# Fitting a nanobody to a lipoyl-binding domain

An exposed patch of protein strands and loops poses a chemical problem: its polar groups are already satisfied by water. A binder must replace the hydrogen bonds it displaces while finding enough nonpolar surface to bury. Here the patch belongs to the lipoyl-binding domain of putative glycine cleavage system H protein 3 from Dictyostelium discoideum.

Target sequence: TCTLGITKYASDQLKSIVNINLPDLNSTITRKQPFGNIESTKTVADLFSDVDGKAVLLNSDVIVDPTIVSHSPEDKGWLIKME

Starting nanobody: QVQLQESGGGLVQAGGSLRLSCAASERTEFIKFRGWFRQGPGKEREFAAAISLKDGSTYYADSVKGRFTISRDNDKNTVYLQMNSLKPDDTAVYYCAATSTSRPELLYNLDFYQYWGQGTQVTVSS

Co-folded model of the target and the binder:
Amino acid sequence: TCTLGITKYASDQLKSIVNINLPDLNSTITRKQPFGNIESTKTVADLFSDVDGKAVLLNSDVIVDPTIVSHSPEDKGWLIKME
Amino acid sequence: QVQLQESGGGLVQAGGSLRLSCAASERTEFIKFRGWFRQGPGKEREFAAAISLKDGSTYYADSVKGRFTISRDNDKNTVYLQMNSLKPDDTAVYYCAATSTSRPELLYNLDFYQYWGQGTQVTVSS
Repeated sequence: TCTLGITKYASDQLKSIVNINLPDLNSTITRKQPFGNIESTKTVADLFSDVDGKAVLLNSDVIVDPTIVSHSPEDKGWLIKME
Repeated sequence: QVQLQESGGGLVQAGGSLRLSCAASERTEFIKFRGWFRQGPGKEREFAAAISLKDGSTYYADSVKGRFTISRDNDKNTVYLQMNSLKPDDTAVYYCAATSTSRPELLYNLDFYQYWGQGTQVTVSS
């Protein structure tokens, strides 16, 4: 099981995050294809995994409050867990 | 990665019609909208039209409403722009683009499109 998120650097580049779109639970994640995106006030960034797998857990906290990704990107702001 | 390729550009007389095509190299559930932007000589790239891949809803810039029609063929991963009643001011490089945004109010903003074609020239002579 691994946890996917964005780095502090990526979070800083996006500025104000307003929306996060994640895949459906149990969906297949394919390397080099986007599994979701993060929308900010300035742009949208697609999310990619370095590995293939299945989304087994979504962070409901960041879906409800995307600012968690801005404030705690590498701790509380994780996005999905996959196997 | 998805790659977009336009075709169908060319030279046409004012009042004429052209149909542009934009093929995507692969299908992905993540892309929600496909669209067309254009850049005329000395101008900035501007929105022309977009279509939802989910429900087929269409969106148009005021400058092309009633003359251009965007459509899609999801089975072929292809989007079309039918351009009728062409005017010299429609002369531009036309770029197809794709976005994963879910918010239709952002479709006019080129900053929210992550995938772009190389462009195809449309020239409308008087």

All structures here are predicted, and each binding verdict is computed from the modelled interface rather than measured. Numbering runs sequentially along each chain, not by an antibody scheme. Each variant is made from, and compared with, the template, the best nanobody so far. The first template has no reliably modelled position on the target, so the contacts of its binding loops (CDR1, CDR2 and CDR3) are unknown.

## 1. Positions 101 and 115

The first variant puts isoleucine in place of Thr101 and leucine in place of Tyr115, both in CDR3. Predicted affinity is lower. Each edit sacrifices a hydroxyl, but without a dependable complex the loss cannot be traced to a contact.

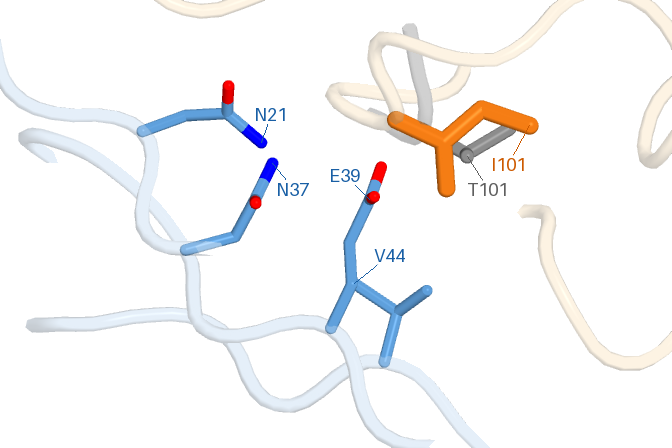
Isoleucine (orange) in place of Thr101 (gray), with target Asn21, Asn37, Glu39 and Val44 (blue). Only one of the repeated predictions is pictured each time, with dashes for its possible hydrogen bonds; only those that persist from model to model count as bonds in the text.

## 2. Positions 55 and 103

Glycine in place of Asp55 in CDR2 and leucine in place of Arg103 in CDR3 each remove a charge. The result is a predicted loss. The nanobody's placement stays uncertain, as does the cause.

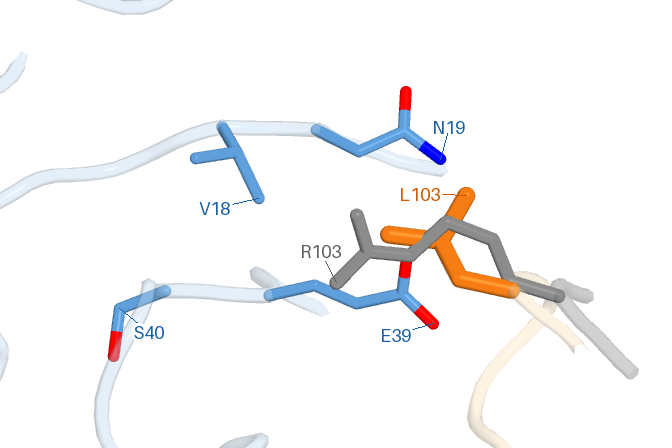
Leucine in place of Arg103, with target Val18, Asn19, Glu39 and Ser40.

## 3. Positions 101 and 102

Isoleucine in place of Thr101 and tyrosine in place of Ser102 enlarge neighbouring CDR3 side chains. This variant is less likely to bind, by the model, and the added bulk finds no definite site.

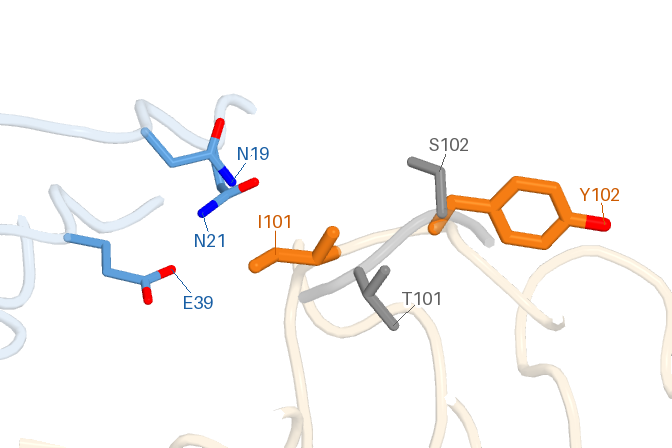
Isoleucine and tyrosine in place of Thr101 and Ser102, with target Asn19, Asn21 and Glu39, the old binder overlaid on the new pose.

## 4. Position 30

In CDR1, tryptophan in place of Phe30 offers a broader ring system and a hydrogen-bond donor. Predicted affinity is lower. Alone, the larger aromatic does not settle the nanobody on the target.

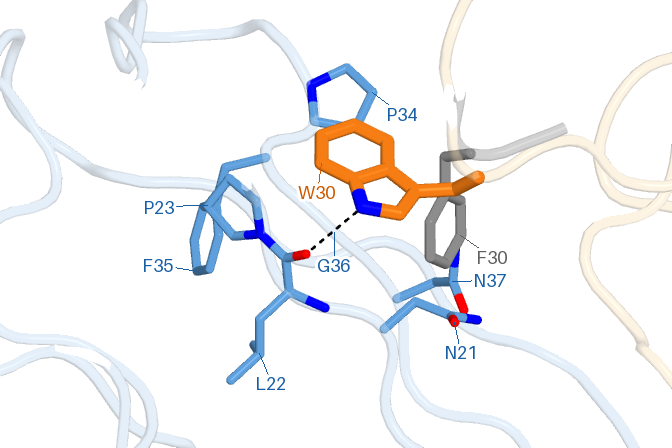
Tryptophan in place of Phe30, with target Asn21 to Pro23 and Pro34 to Asn37, the old binder overlaid on the new pose.

## 5. Positions 103 and 114

CDR3 receives leucine in place of Arg103 and tyrosine in place of Gln114. A predicted loss follows, with no trustworthy contacts to explain it. The starting nanobody remains the template.

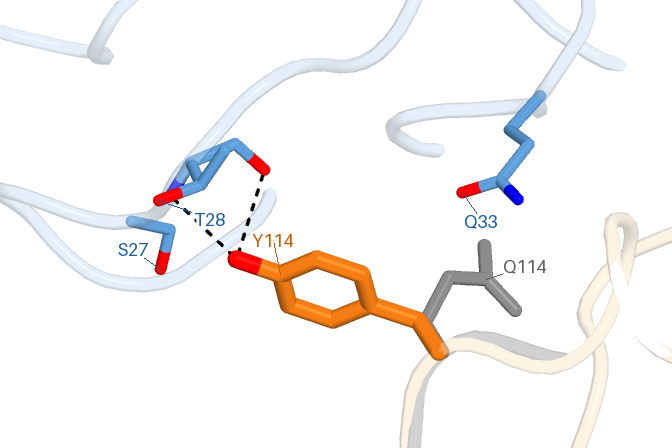
Tyrosine in place of Gln114, with target Ser27, Thr28 and Gln33, the old binder overlaid on the new pose.

## 6. Positions 30 and 114

Tryptophan in place of Phe30 returns, now with asparagine in place of Gln114. Predicted affinity is far higher, and both edits enter the template.

A defined complex emerges. Trp30 lies against target Asn21, Leu22, Pro23, Pro34, Phe35 and Gly36, and hydrogen-bonds to the Pro34 backbone. Asn114 bonds to the backbone of target Val44. Only Asn114 separates this variant from variant 4, so the shorter amide matters, perhaps because it meets the target strand without crowding. Whether it would suffice without Trp30 is untested.

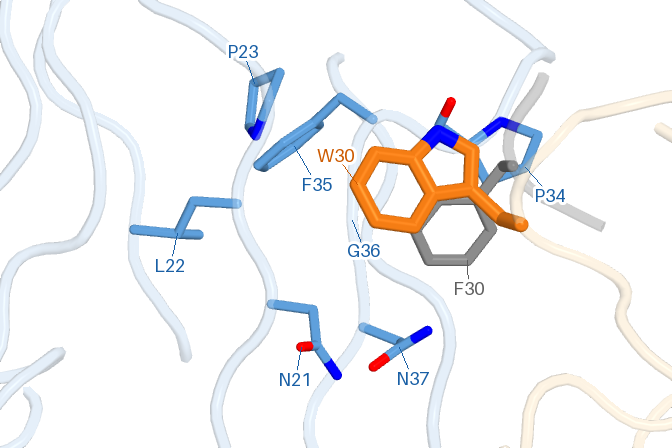
Tryptophan in place of Phe30, with target Asn21 to Pro23 and Pro34 to Asn37.

## 7. Positions 106 and 114

Isoleucine goes in place of Leu106, which grazes target Glu39, and lysine in place of Asn114, which bonds to the target's Val44 backbone. The predicted loss is large, and the complex is no longer well defined. A long, charged lysine probably cannot mimic the short amide, although isoleucine's branching may also disturb CDR3.

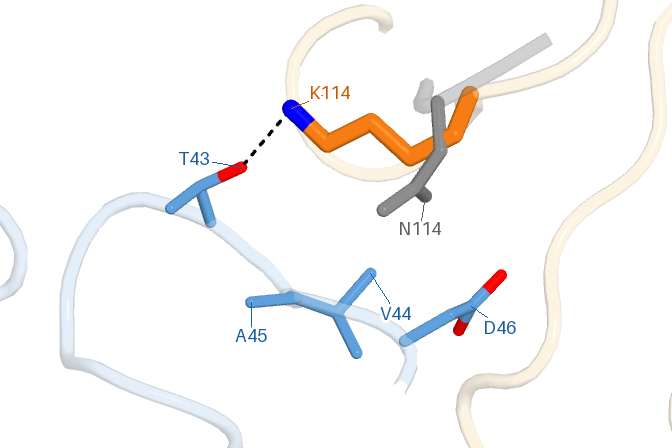
Lysine in place of Asn114, with target Thr43 to Asp46.

## 8. Position 102

The sole edit is arginine in place of Ser102, a residue only just within reach of target Glu39. By the model, binding is much less likely. Arg102 rests against target Asn21 and binder Ser100 gains hydrogen bonds to target Asn37, while binder Gln1 leaves target Phe48. These shifts do not explain so large a loss.

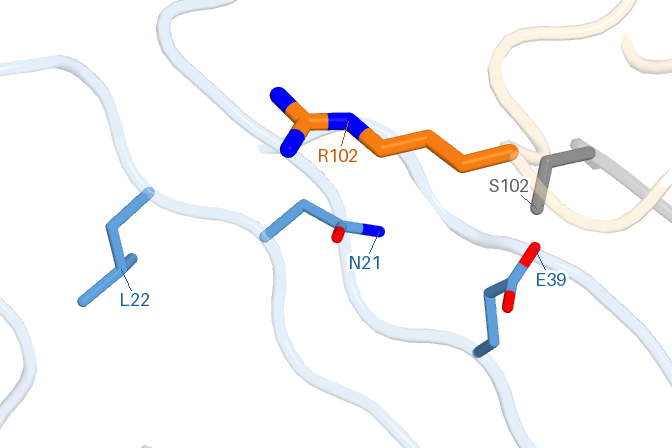
Arginine in place of Ser102, with target Asn21, Leu22 and Glu39.

## 9. Positions 100 and 114

This variant has glycine in place of Ser100 and aspartate in place of Asn114. The serine touches target Asn37 and hydrogen-bonds to target Asp46; the asparagine holds the target's Val44 backbone. Predicted affinity is far lower, with no clear binding geometry. Glycine may loosen the loop, while aspartate cannot donate the amide's hydrogen bond and may repel Asp46.

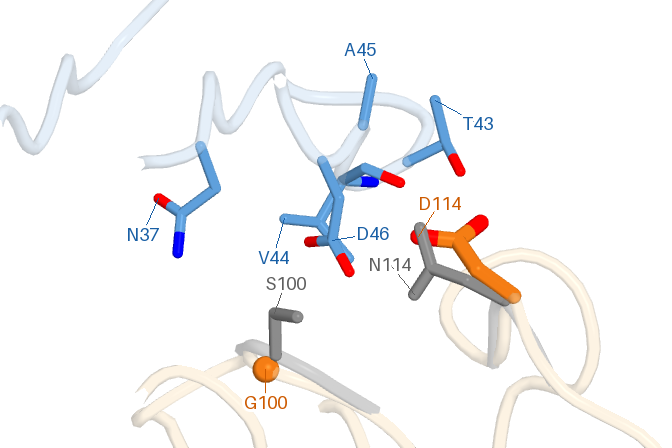
Glycine and aspartate in place of Ser100 and Asn114, overlaid on the template's pose, with target Asn37 and Thr43 to Asp46.

## 10. Positions 29 and 102

Phenylalanine in place of Glu29, a CDR1 residue with no steady partner, accompanies arginine in place of Ser102, which skims target Glu39. The pair brings a predicted gain and is carried forward.

Phe29 covers target Asn21, Leu22 and Pro23, and Arg102 hydrogen-bonds to target Asn19 and Asn21. Elsewhere, binder Trp30 reaches target Asn37 and Asp46, binder Gln1 trades target Lys32 and Phe48 for Gln33, and binder Thr28 leaves target Pro34. Comparison with variant 8 shows that Phe29 makes the difference, plausibly by burying the leucine and proline. Arginine's own share remains unknown.

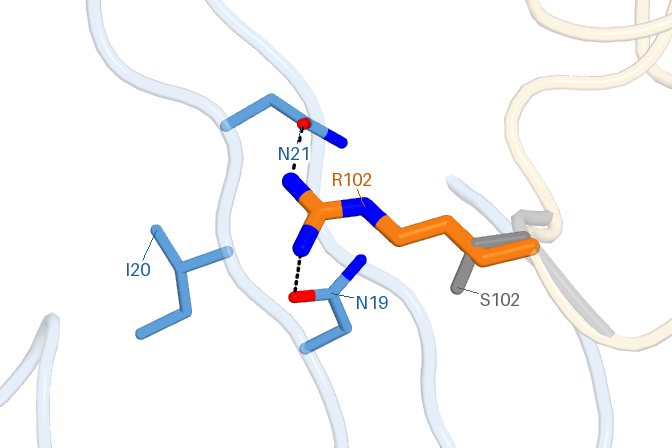
Arginine in place of Ser102, with target Asn19, Ile20 and Asn21, the old binder overlaid on the new pose.

## 11. Positions 103 and 112

Tyrosine stands in place of both Arg103, which forms a salt bridge with target Glu39, and Phe112, which lies along target Thr41, Lys42 and Thr43. The variant is far less likely to bind, by the model, and cannot be placed with confidence. The broken charge pair, a poorly accommodated hydroxyl at 112, or both could be responsible.

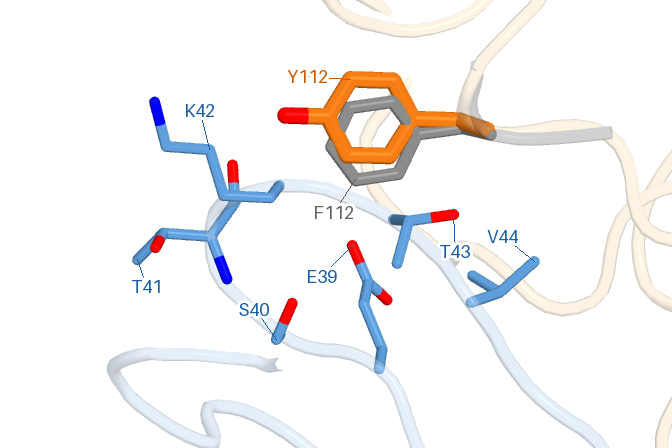
Tyrosine in place of Phe112, overlaid on the template's pose, with target Glu39 to Val44.

## 12. Positions 101 and 114

Next come arginine in place of Thr101 and tryptophan in place of Asn114. The threonine hydrogen-bonds to target Glu39; in this template the asparagine touches target Val44 and bonds to target Asp46. A large predicted loss results, leaving no credible complex. Both replacements may be too big for sites where short side chains already reach their partners.

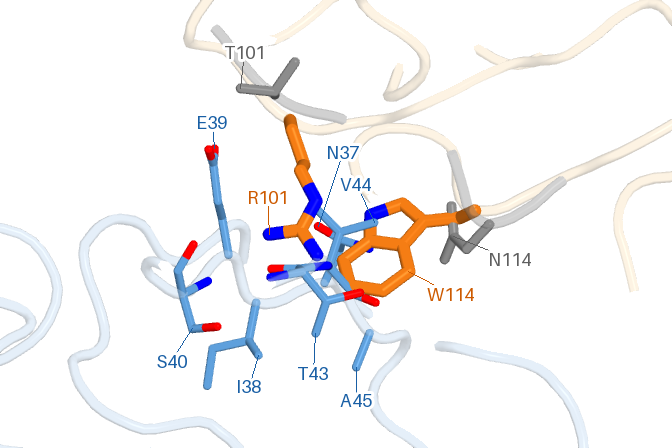
Arginine and tryptophan in place of Thr101 and Asn114, overlaid on the template's pose, with target Asn37 to Ser40 and Thr43 to Ala45.

## 13. Position 29

Asparagine in place of Phe29 puts a small amide where the ring meets target Asn21, Leu22 and Pro23. Predicted affinity is much lower. Asn29 merely brushes target Leu22 and Asp24, and binder Trp30 loses its bond to target Asp46. The likely cost is nonpolar surface left uncovered.

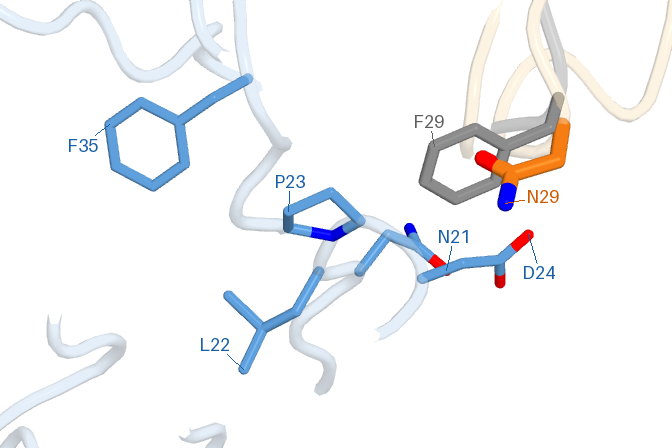
Asparagine in place of Phe29, with target Asn21 to Asp24 and Phe35.

## 14. Position 29

Methionine in place of Phe29 offers the same target patch a flexible, nonpolar chain. Here too the predicted loss is large. Met29 hardly reaches target Leu22, and binder Arg102 loses hold of target Asn19. Hydrophobicity alone seems insufficient: the patch appears to prefer a flat, rigid ring.

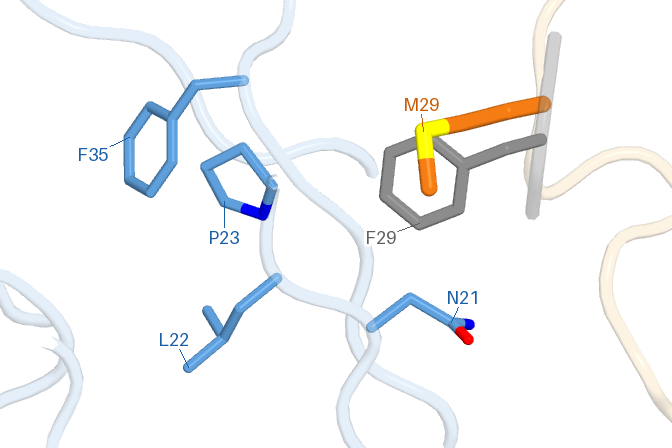
Methionine in place of Phe29, with target Asn21 to Pro23 and Phe35.

## 15. Position 106

Methionine in place of Leu106 alters a CDR3 residue in marginal contact with target Glu39. Predicted affinity is higher, and the edit joins the template. Met106 has no persistent target partner, so contacts do not account for the gain; an effect on loop shape is one possibility.

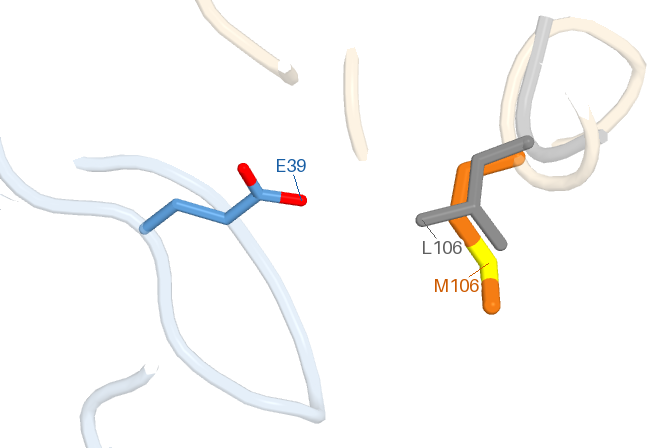
Methionine in place of Leu106, with target Glu39.

## 16. Positions 112 and 115

The edits are leucine in place of Phe112, which presses against target Glu39 and Thr41 to Thr43, and serine in place of Tyr115, which touches and hydrogen-bonds to target Asp46. Binding becomes far less likely, by the model, and the orientation uncertain. Leucine probably covers less surface, and serine's hydroxyl may fall short of the carboxylate.

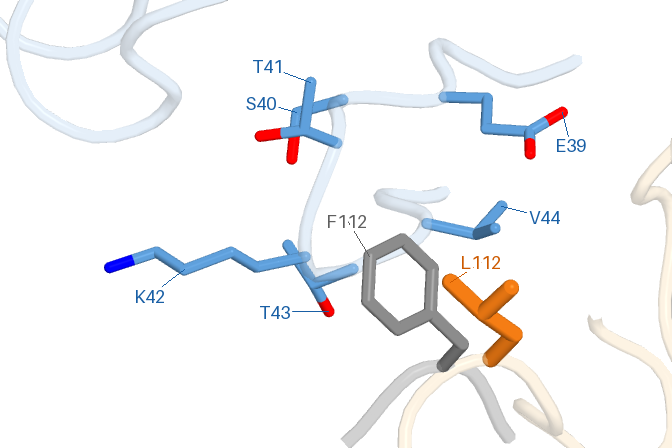
Leucine in place of Phe112, with target Glu39 to Val44.

## 17. Positions 100 and 112

Aspartate in place of Ser100 changes a hydrogen-bond partner of target Asn37, while asparagine in place of Phe112 removes the ring beside target Glu39 and Thr41 to Thr43. Predicted affinity is far lower. No reliable contacts remain to inspect, but extra negative charge near the target's carboxylates and lost aromatic packing are both plausible causes.

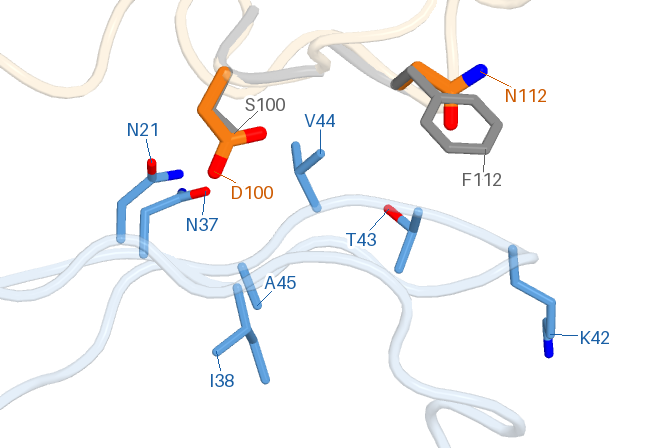
Aspartate and asparagine in place of Ser100 and Phe112, overlaid on the template's pose, with target Asn21, Asn37, Ile38 and Lys42 to Ala45.

## 18. Positions 101 and 115

Asparagine in place of Thr101 and tryptophan in place of Tyr115 change residues that hydrogen-bond to target Glu39 and Asp46, respectively. The outcome is a large predicted loss, without a settled complex. Both new side chains can still donate hydrogen bonds, which suggests that size and geometry matter at one or both sites.

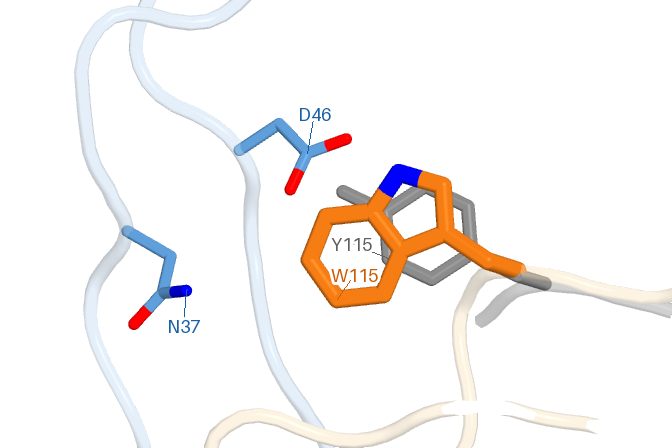
Tryptophan in place of Tyr115, with target Asn37 and Asp46.

## What this target asks of a binder

Variant 15 is the best overall, with far higher predicted affinity than the start and a confidently modelled interface. Its accumulated edits give it Phe29, Trp30, Arg102, Met106 and Asn114.

Final nanobody: QVQLQESGGGLVQAGGSLRLSCAASERTFWIKFRGWFRQGPGKEREFAAAISLKDGSTYYADSVKGRFTISRDNDKNTVYLQMNSLKPDDTAVYYCAATSTRRPEMLYNLDFYNYWGQGTQVTVSS

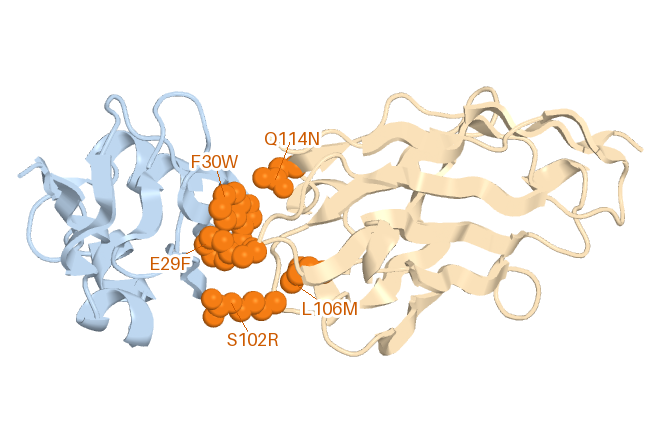
The final complex, with the target pale blue, the binder pale orange and side chains that differ from the start as orange spheres.

The predictions favor aromatic packing around a closely fitted polar centre. Binder Phe29 covers target Asn21 to Pro23, Trp30 spans target Pro34 to Asn37, and Phe112 lies along target Thr41 to Thr43. Short polar side chains at binder positions 100, 101 and 114 hydrogen-bond to target Asn37, Glu39 and Asp46, respectively. Binder Arg103 and Tyr115 reinforce the hold on those carboxylates, although these two residues, like Ser100, Thr101 and Phe112, are tested only in paired edits.

Context matters as well: in the binder, Trp30 features in a predicted gain only alongside Asn114, and Arg102, which reaches target Asn19 and Asn21, only alongside Phe29. Methionine is favored at 106 despite having no steady contact. The predictions argue against giving up the ring at 29 and, less conclusively, against changing the rings at 112 and 115, removing the charge at 103, or adding bulk or negative charge to the short polar centre.